Engineer: A phenylalanine on one of the target's helices draws a cluster of our nanobody's CDR1 side chains around it. The target is a carrier domain-containing protein from Vibrionaceae.

Its sequence is: MFSVIVEIISKIKNDPSLIKIATPESHLIEDLNLDSLDIIDFLLELEVAFDLKFDFDKIDFSMMESIHALQAFIEQEKERSATA

The starting nanobody is: EVQLLESGGGLVQPGGSLRLSCAASGRTAGLYNMGWFRQAPGKGREFVATINRNGDSTYYGDSVKGRFTISRDNSKNTAYLQMNSLRAEDTAVYYCAAILFFFGPFGDEEYIDYWGQGTQVTVSS

A model of the two together, with the target as the first chain:
């Protein structure tokens, strides 16, 4: 999961060095420099990559605080999708 | 992609009231904080008001504080600007704005992600 997330970020930023720089503790905005449009593109790419459909009215941006928090968010969304 | 549609502008006498609406459409519209800016003829755009995504935090420009009230209905993704005690200096095109994150001072246009087309408000006797 970590490697897929970092590959998506690297593609959005057009910066392959992010594959080597990113860690589970990296903050998507402060450390990886995603801007507002990057964040929206990233969320939409996550839906495609993990076959999910987010409820954008309820998204809590605390999941951007680290890649680890983002992985936990994705696992929660997979469980929600499986029980729906 | 978010689209913003303002309505409610028009001609009103000094001391009168108007209510502006801004309907946000698009699948990701629920992510955004919303605000209002205005531009009088020959001037730059001026910050009027913002409301956060949840609707529980509001901020106002000094020139409108106490006269204008921003609110939102999240079931419709719509922001409202209630304008009371209108004055000639309130005459402007009013623009709705969508903001994902507040990274700077309120009124910093650099952080506005989407703009509406604007609605004219004219205060004249």
């Amino acid at each position: 999961m970590f490697s897929v997330i970092v590959e998506i970020i690297s593609k959005i930023k057009n910066d392959p060095s992010l594959i080597k720089i990113a860690t589970p503790e990296s903050h998507l905005i402060e450390d990886l420099n995603l801007d507002s449009l990057d964040i929206i593109d990233f969320l939409l790419e996550l839906e495609v990559a993990f076959d999910l459909k987010f409820d954008f009215d309820k998204i809590d941006f605390s999941m951007m605080e680290s890649i680890h928090a983002l992985q936990a968010f994705i696992e929660q969304e997979k469980e929600r999708s499986a029980t729906a | 992609e978010v689209q913003l549609l303002e309505s409610g502008g028009g001609l009103v006498q000094p001391g009168g009231s108007l209510r502006l609406s801004c309907a946000a459409s698009g699948r990701t519209a629920g992510l955004y904080n919303m605000g209002w800016f205005r531009q009088a003829p020959g001037k730059g755009r001026e910050f009027v008001a913002t409301i956060n995504r949840n609707g529980d935090s509001t901020y106002y420009g000094d020139s409108v504080k106490g006269r204008f009230t921003i609110s939102r209905d999240n079931s419709k993704n719509t922001a409202y600007l209630q304008m009371n005690s209108l004055r000639a200096e309130d005459t402007a095109v009013y623009y709705c704005a969508a903001i994902l994150f507040f990274f700077g001072p309120f009124g910093d246009e650099e952080y506005i992600d989407y703009w509406g087309q604007g609605t004219q408000v004219t205060v004249s006797s």

How do they meet?

Analyst: Every structure and every effect on binding here is computed, not measured. Numbering is sequential along each chain, with no antibody scheme.

That phenylalanine is target F56, and the binder's R27, T28 and L31 lie against it. R27 also forms a salt bridge with target E47 and a hydrogen bond to the backbone of target F54, while L31 reaches target I59 and F61. In CDR2, R53 hydrogen-bonds to the target backbone at F56, D57 and I59. In CDR3, L100 rests on target S36, I39, I40 and F61, F101 on target I29 and F61, and F103 on target I29.

Engineer: With that as the working design, what does T28->I/A29->F do in CDR1?

Analyst: It gives a poorer predicted binder. T28 touches target F56 beforehand, and A29 has no lasting partner. The mutant cannot be placed reliably, so contacts don't explain the decline.

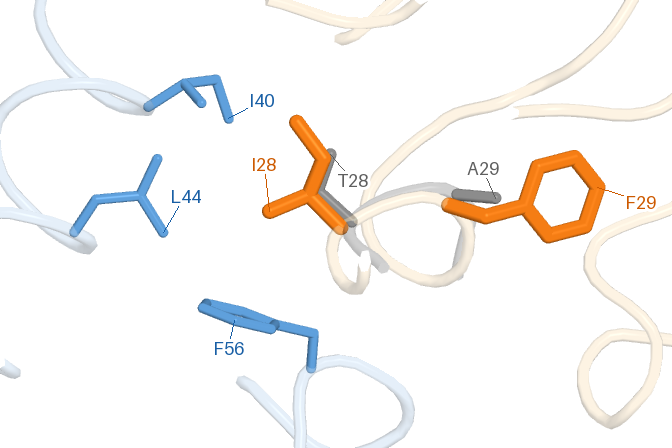
Binder T28->I/A29->F near target I40, L44 and F56, with old side chains gray, new ones orange and target residues blue. Dashes in these pictures mark polar contacts in a single prediction; the description keeps to bonds found in a majority of the models.

Engineer: What about T28->I/Y32->F/G107->I?

Analyst: Predicted binding is about the same. In CDR1, I28 keeps target F56 and adds I40, and F32 settles against that same I40, which Y32 only grazes. Position 107 in CDR3 makes no steady contact either way. Binder F103 loses target I29, which may offset the gains. The working design stays.

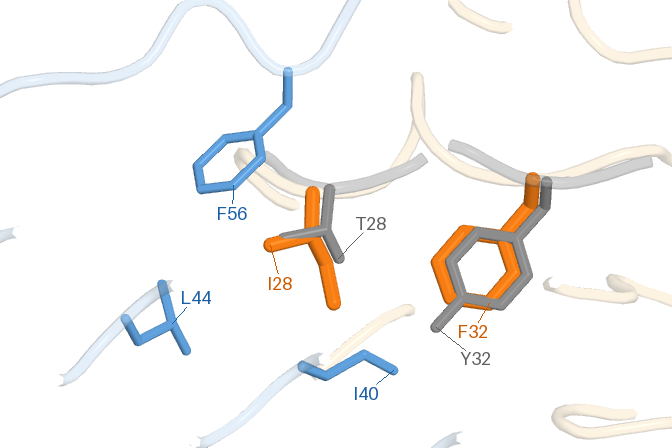
Binder T28->I/Y32->F beside target I40, L44 and F56.

Engineer: And R53->N/L100->V/Y114->K?

Analyst: That is a poorer predicted binder, with no dependable pose. Asparagine may be too short for R53's bonds to the target backbone, and valine may cover less of target I39, I40 and F61 than leucine. Y114, in CDR3, only brushes target L37 to begin with.

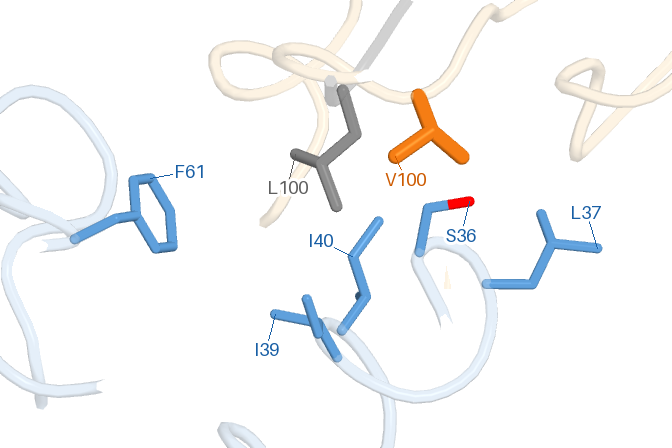
Binder L100->V among target S36, L37, I39, I40 and F61.

Engineer: How does R27->E/L100->F fare?

Analyst: It is a much poorer predicted binder. Its placement is uncertain, but glutamate would turn the salt bridge with target E47 into a meeting of negative charges. Phenylalanine might also crowd the spot leucine occupies by target I39 and I40.

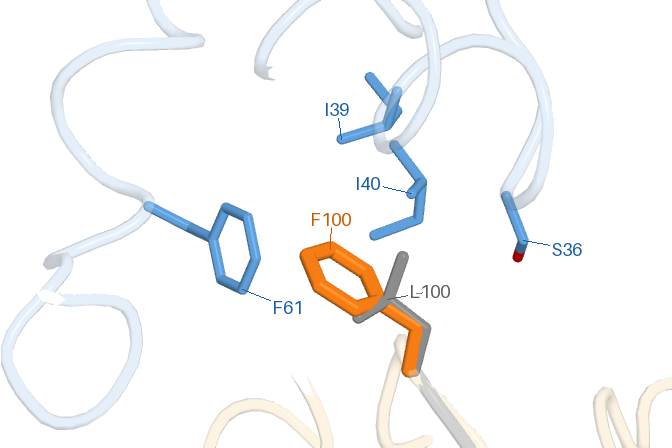
Binder L100->F overlaid on the earlier pose, with target S36, I39, I40 and F61.

Engineer: Suppose the mutations are R27->D/T28->K/F101->M.

Analyst: Predicted binding is far poorer, and no clear pose emerges. Aspartate would also face target E47 with a like charge. Lysine brings a charge next to target F56, and methionine removes a ring from target I29 and F61. Any of these could contribute.

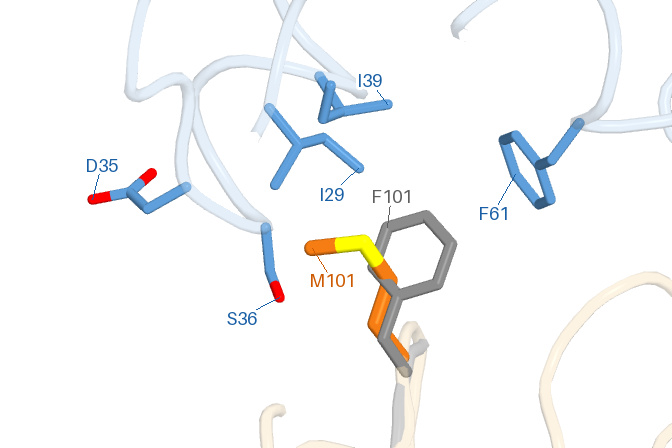
Binder F101->M overlaid on the earlier pose, with target I29, D35, S36, I39 and F61.

Engineer: What comes of R27->H/L31->H/Y114->F?

Analyst: A much poorer predicted binder, whose position is unresolved. Histidine is shorter than arginine and mostly neutral, so it probably loses the pairing with target E47. At 31 it puts a polar ring against the oily target F56, I59 and F61. Y114 has only a faint touch on target L37 to lose.

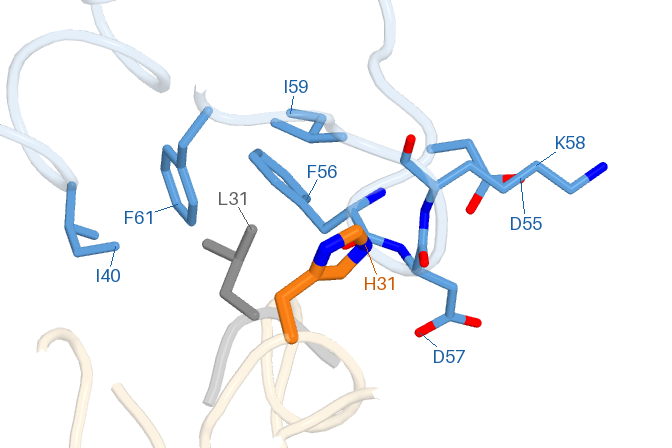
Binder L31->H overlaid on the earlier pose, near target F56, I59 and F61.

Engineer: And L31->R/Y32->M/R53->M?

Analyst: This too is a far poorer predicted binder. Lacking a trustworthy pose, I infer that arginine pushes a charge into L31's hydrophobic seat, while methionine cannot donate R53's hydrogen bonds to the target backbone. The change at 32, beside target I40, can't be judged separately.

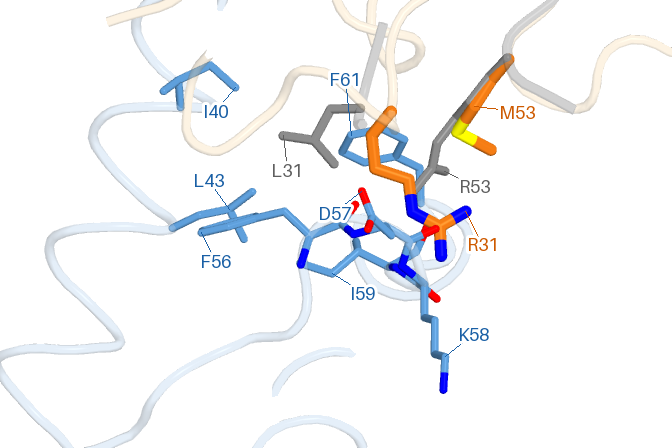
Binder L31->R/R53->M overlaid on the earlier pose, near target F56, D57, I59 and F61.

Engineer: What does G30->L/D113->V do?

Analyst: It makes a much poorer predicted binder, with no settled pose. G30 in CDR1 only skims target F56 and D57, and D113 in CDR3 skims target S36, so the old contacts explain little. Leucine may not fit where glycine does, or valine may remove a useful polar group.

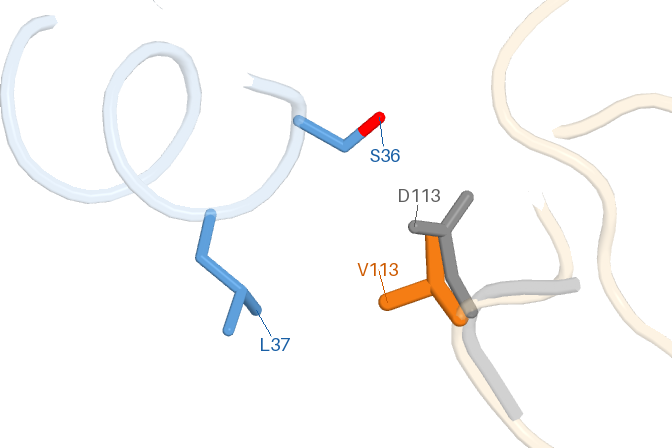
Binder D113->V overlaid on the earlier pose, with target S36 and L37.

Engineer: How about L31->I/R53->I/F101->M?

Analyst: The design is a poorer predicted binder, and its geometry is uncertain. All the new side chains are hydrophobic, but isoleucine cannot replace R53's hydrogen bonds. The altered shapes at 31 and 101 may also fit less well around target F61.

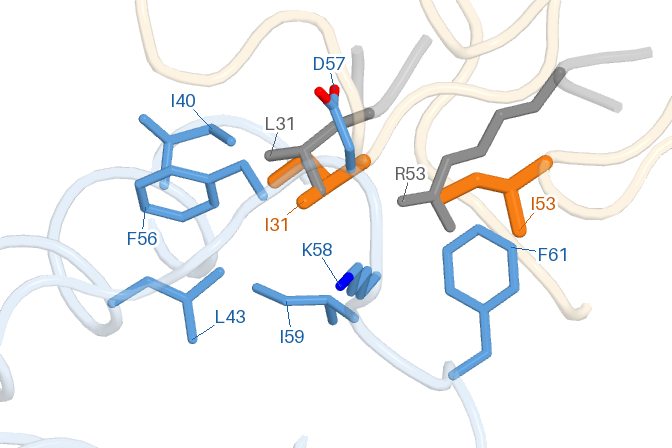
Binder L31->I/R53->I near target F56, D57, I59 and F61.

Engineer: And R27->K/L31->F/Y114->I?

Analyst: Predicted binding is much poorer, again without a reliable pose. Lysine keeps the charge, but may not span target E47 and the F54 backbone as arginine's broad tip does. Phenylalanine may be too bulky between target F56 and F61. The part played by 114, near target L37, is unclear.

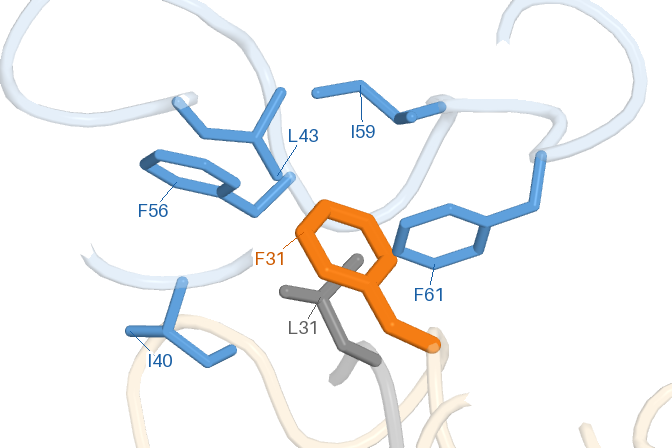
Binder L31->F among target I40, L43, F56, I59 and F61.

Engineer: What happens with F101->P/F102->L/E110->D in CDR3?

Analyst: That is a better predicted binder, and it becomes the working design. P101 keeps target F61 but gives up I29. L102 lies on both, whereas F102 has no steady partner. The unchanged F103 gains target D35, S36 and I39, while position 110 stays unengaged. Proline restricts the backbone and may set the loop so that its neighbours pack better, though no mutation is isolated here.

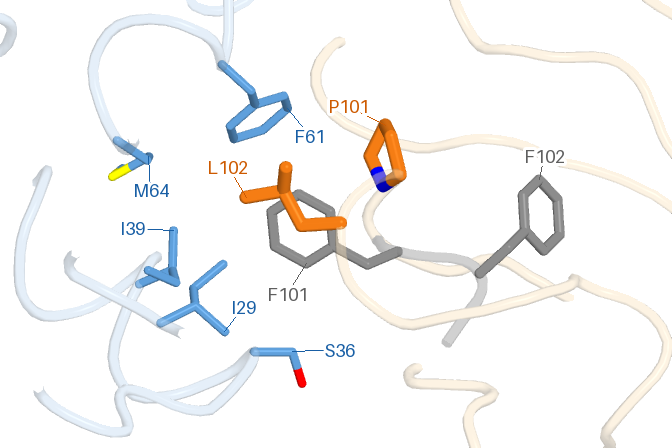
Binder F101->P/F102->L with target I29, S36, I39, F61 and M64.

Engineer: On that background, what about T28->I/A29->F/Y111->N?

Analyst: It is a comparable predicted binder, so nothing carries forward. I28 adds target I40 to its contact with F56, with no evident net benefit. Binder positions 29 and 111, the latter in CDR3, have no steady partner before or after.

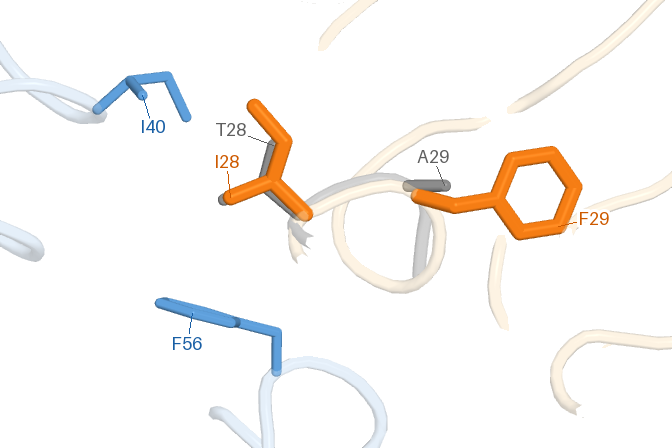
Binder T28->I/A29->F beside target I40 and F56.

Engineer: And R27->K/D113->F?

Analyst: A far poorer predicted binder results, with no pose to trust. In the working design, R27 pairs with target E47, bonds to the F54 backbone and leans on target K53 and F56. D113 now hydrogen-bonds to target S36. A phenylalanine side chain cannot make that bond, and lysine may reproduce only part of arginine's network.

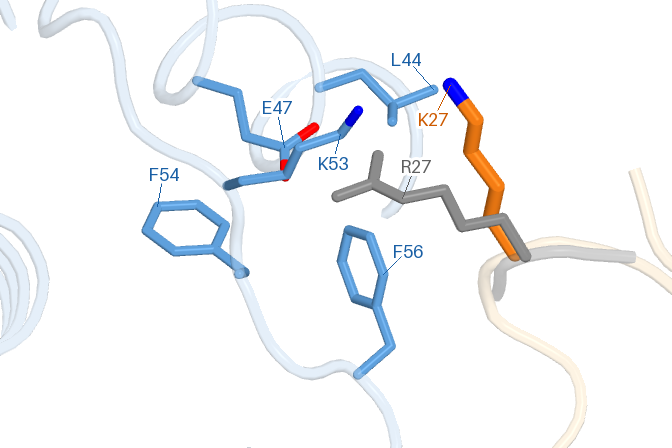
Binder R27->K overlaid on the earlier pose, with target L44, E47, K53, F54 and F56.

Engineer: What does T28->I/I99->A/Y111->N give?

Analyst: A better predicted binder, and all three mutations join the working design. I28 again spans target I40 and F56, while neither 99 nor 111 holds a target contact. Since T28->I/Y111->N brings no gain alongside A29->F, the smaller residue at 99 may help CDR3 settle, but the contacts don't show how.

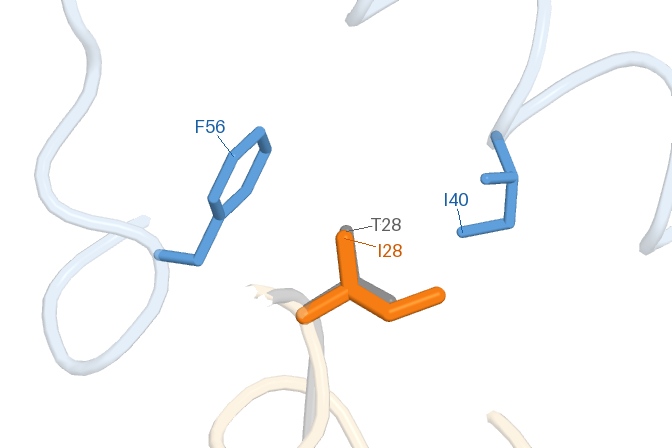
Binder T28->I beside target I40 and F56.

Engineer: How does L100->N/F103->S compare?

Analyst: It is a much poorer predicted binder and can't be placed with confidence. Beforehand, L100 covers target S36 and I40, and F103 covers target I29, D35, S36 and I39. Small polar side chains probably leave those isoleucines without a hydrophobic partner.

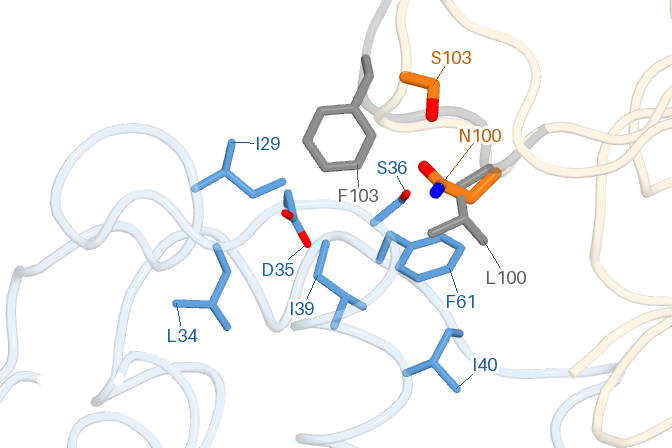
Binder L100->N/F103->S overlaid on the earlier pose, near target I29, D35, S36, I39 and I40.

Engineer: And I28->T/G30->S/F103->G?

Analyst: Predicted binding is far poorer. T28 retains target I40 and F56, and S30 actually gains hydrogen bonds to target D57 and the backbone of F56 and D57. But G103 loses the ring's hold on target I29, D35, S36 and I39. That loss is the likeliest cause, and the added hydrogen bonds don't rescue the design.

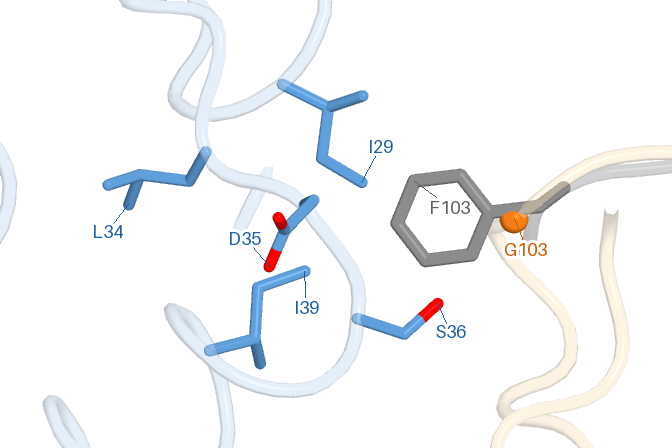
Binder F103->G with target I29, L34, D35, S36 and I39.

Engineer: What about A29->F/Y32->F?

Analyst: This is a better predicted binder and the new working design. F32 rests on target I40, which tyrosine only grazes, while F29 makes no steady contact. Binder L31 gains target L43 and Y114 gains target L37, although I28 leaves target I40 and R27 nears the like charge of target K53. Dropping the hydroxyl plausibly suits the hydrophobic surface. Still, each mutation appears earlier in a design that doesn't improve, so the background seems to matter.

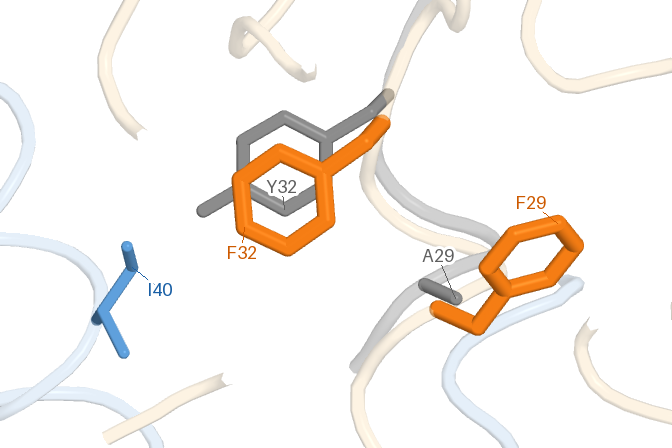
Binder A29->F/Y32->F with target I40.

Engineer: What follows from F32->W/F103->P/Y114->F?

Analyst: A much poorer predicted binder. W32 keeps target I40, and F114 keeps target L37 but loses I40. P103 gives up all of phenylalanine's steady contacts. Binder I28 regains target I40 and R27 escapes the nearby charge of target K53, yet neither compensates. Losing the ring at 103 is again my main suspect.

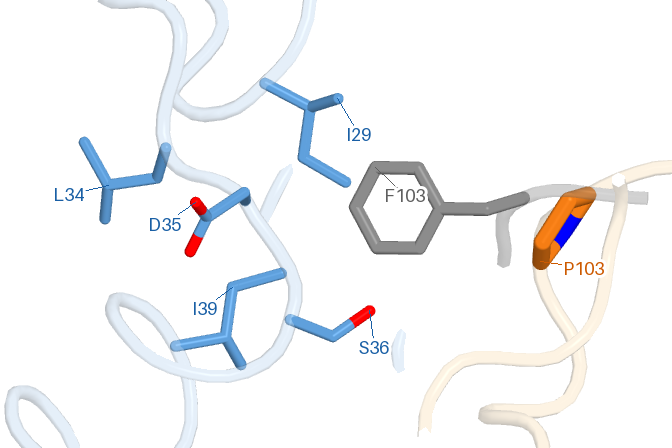
Binder F103->P with target I29, L34, D35, S36 and I39.

Engineer: And I28->T/P101->F/G104->Y?

Analyst: The result is a far poorer predicted binder. T28 touches target L44 as well as F56, and 104 in CDR3 remains unengaged. F101 lies on target I39, whereas proline meets F61, which binder L100 now picks up. Both L102 and F103 lose target I29, and R53 loses its bond to the target D57 backbone. Replacing proline and glycine may reshape the loop and displace its neighbours.

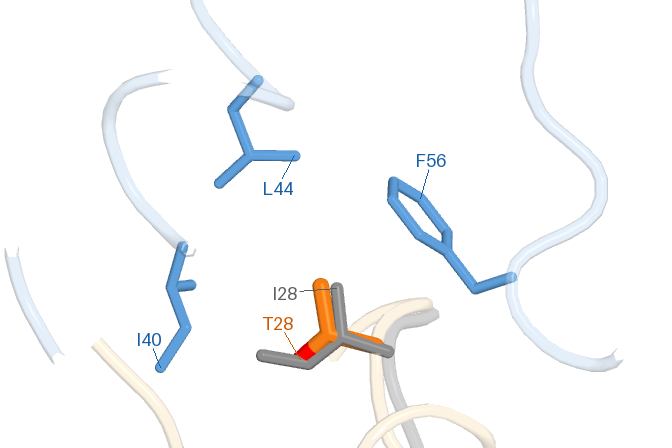
Binder I28->T near target I40, L44 and F56.

Engineer: Which design comes out best overall?

Analyst: The one carrying T28->I/A29->F/Y32->F/I99->A/F101->P/F102->L/E110->D/Y111->N. It is a far better predicted binder than the start, with a confidently modelled interface.

Its sequence is: EVQLLESGGGLVQPGGSLRLSCAASGRIFGLFNMGWFRQAPGKGREFVATINRNGDSTYYGDSVKGRFTISRDNSKNTAYLQMNSLRAEDTAVYYCAAALPLFGPFGDEDNIDYWGQGTQVTVSS

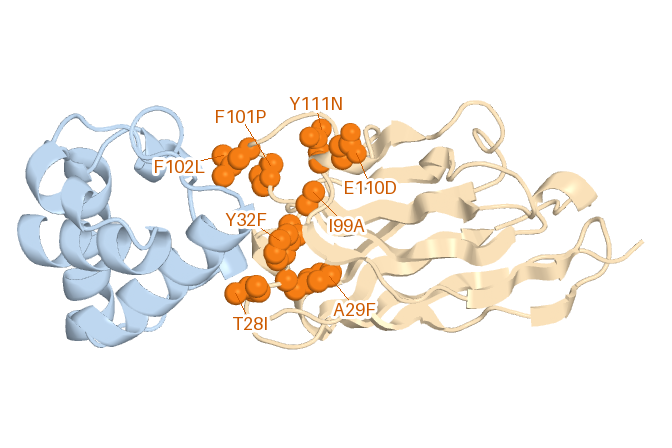
The whole final complex, with the target pale blue, the binder pale orange and side chains that differ from the start as orange spheres.

Engineer: So what does this target want from a binder?

Analyst: The predictions favor a fitted hydrophobic surface with polar anchors around it. In CDR1, that means I28 on target F56, L31 on target L43, F56, I59 and F61, and F32 on target I40. In CDR3, they favor L100 on target S36 and I39, P101 and L102 against target F61, and Y114 on target L37 and I40. The ring of F103 covers target I29, D35, S36 and I39.

The favored anchors are arginine at 27, for target E47 and the F54 backbone, and arginine at 53, for the target backbone at F56, D57 and I59. Binder D113 bonds to target S36, and framework N74 to target D57.

The predictions disfavor designs that replace either arginine, even with lysine at 27, or that swap out leucine at 31 or 100, remove the ring at 103, or put a hydrophobic residue at 113. They also lean toward keeping the binder's glycines at 30 and 104. Because these mutations come in groups, each preference is an inference, best supported where it recurs, as with R27, L31, R53 and F103.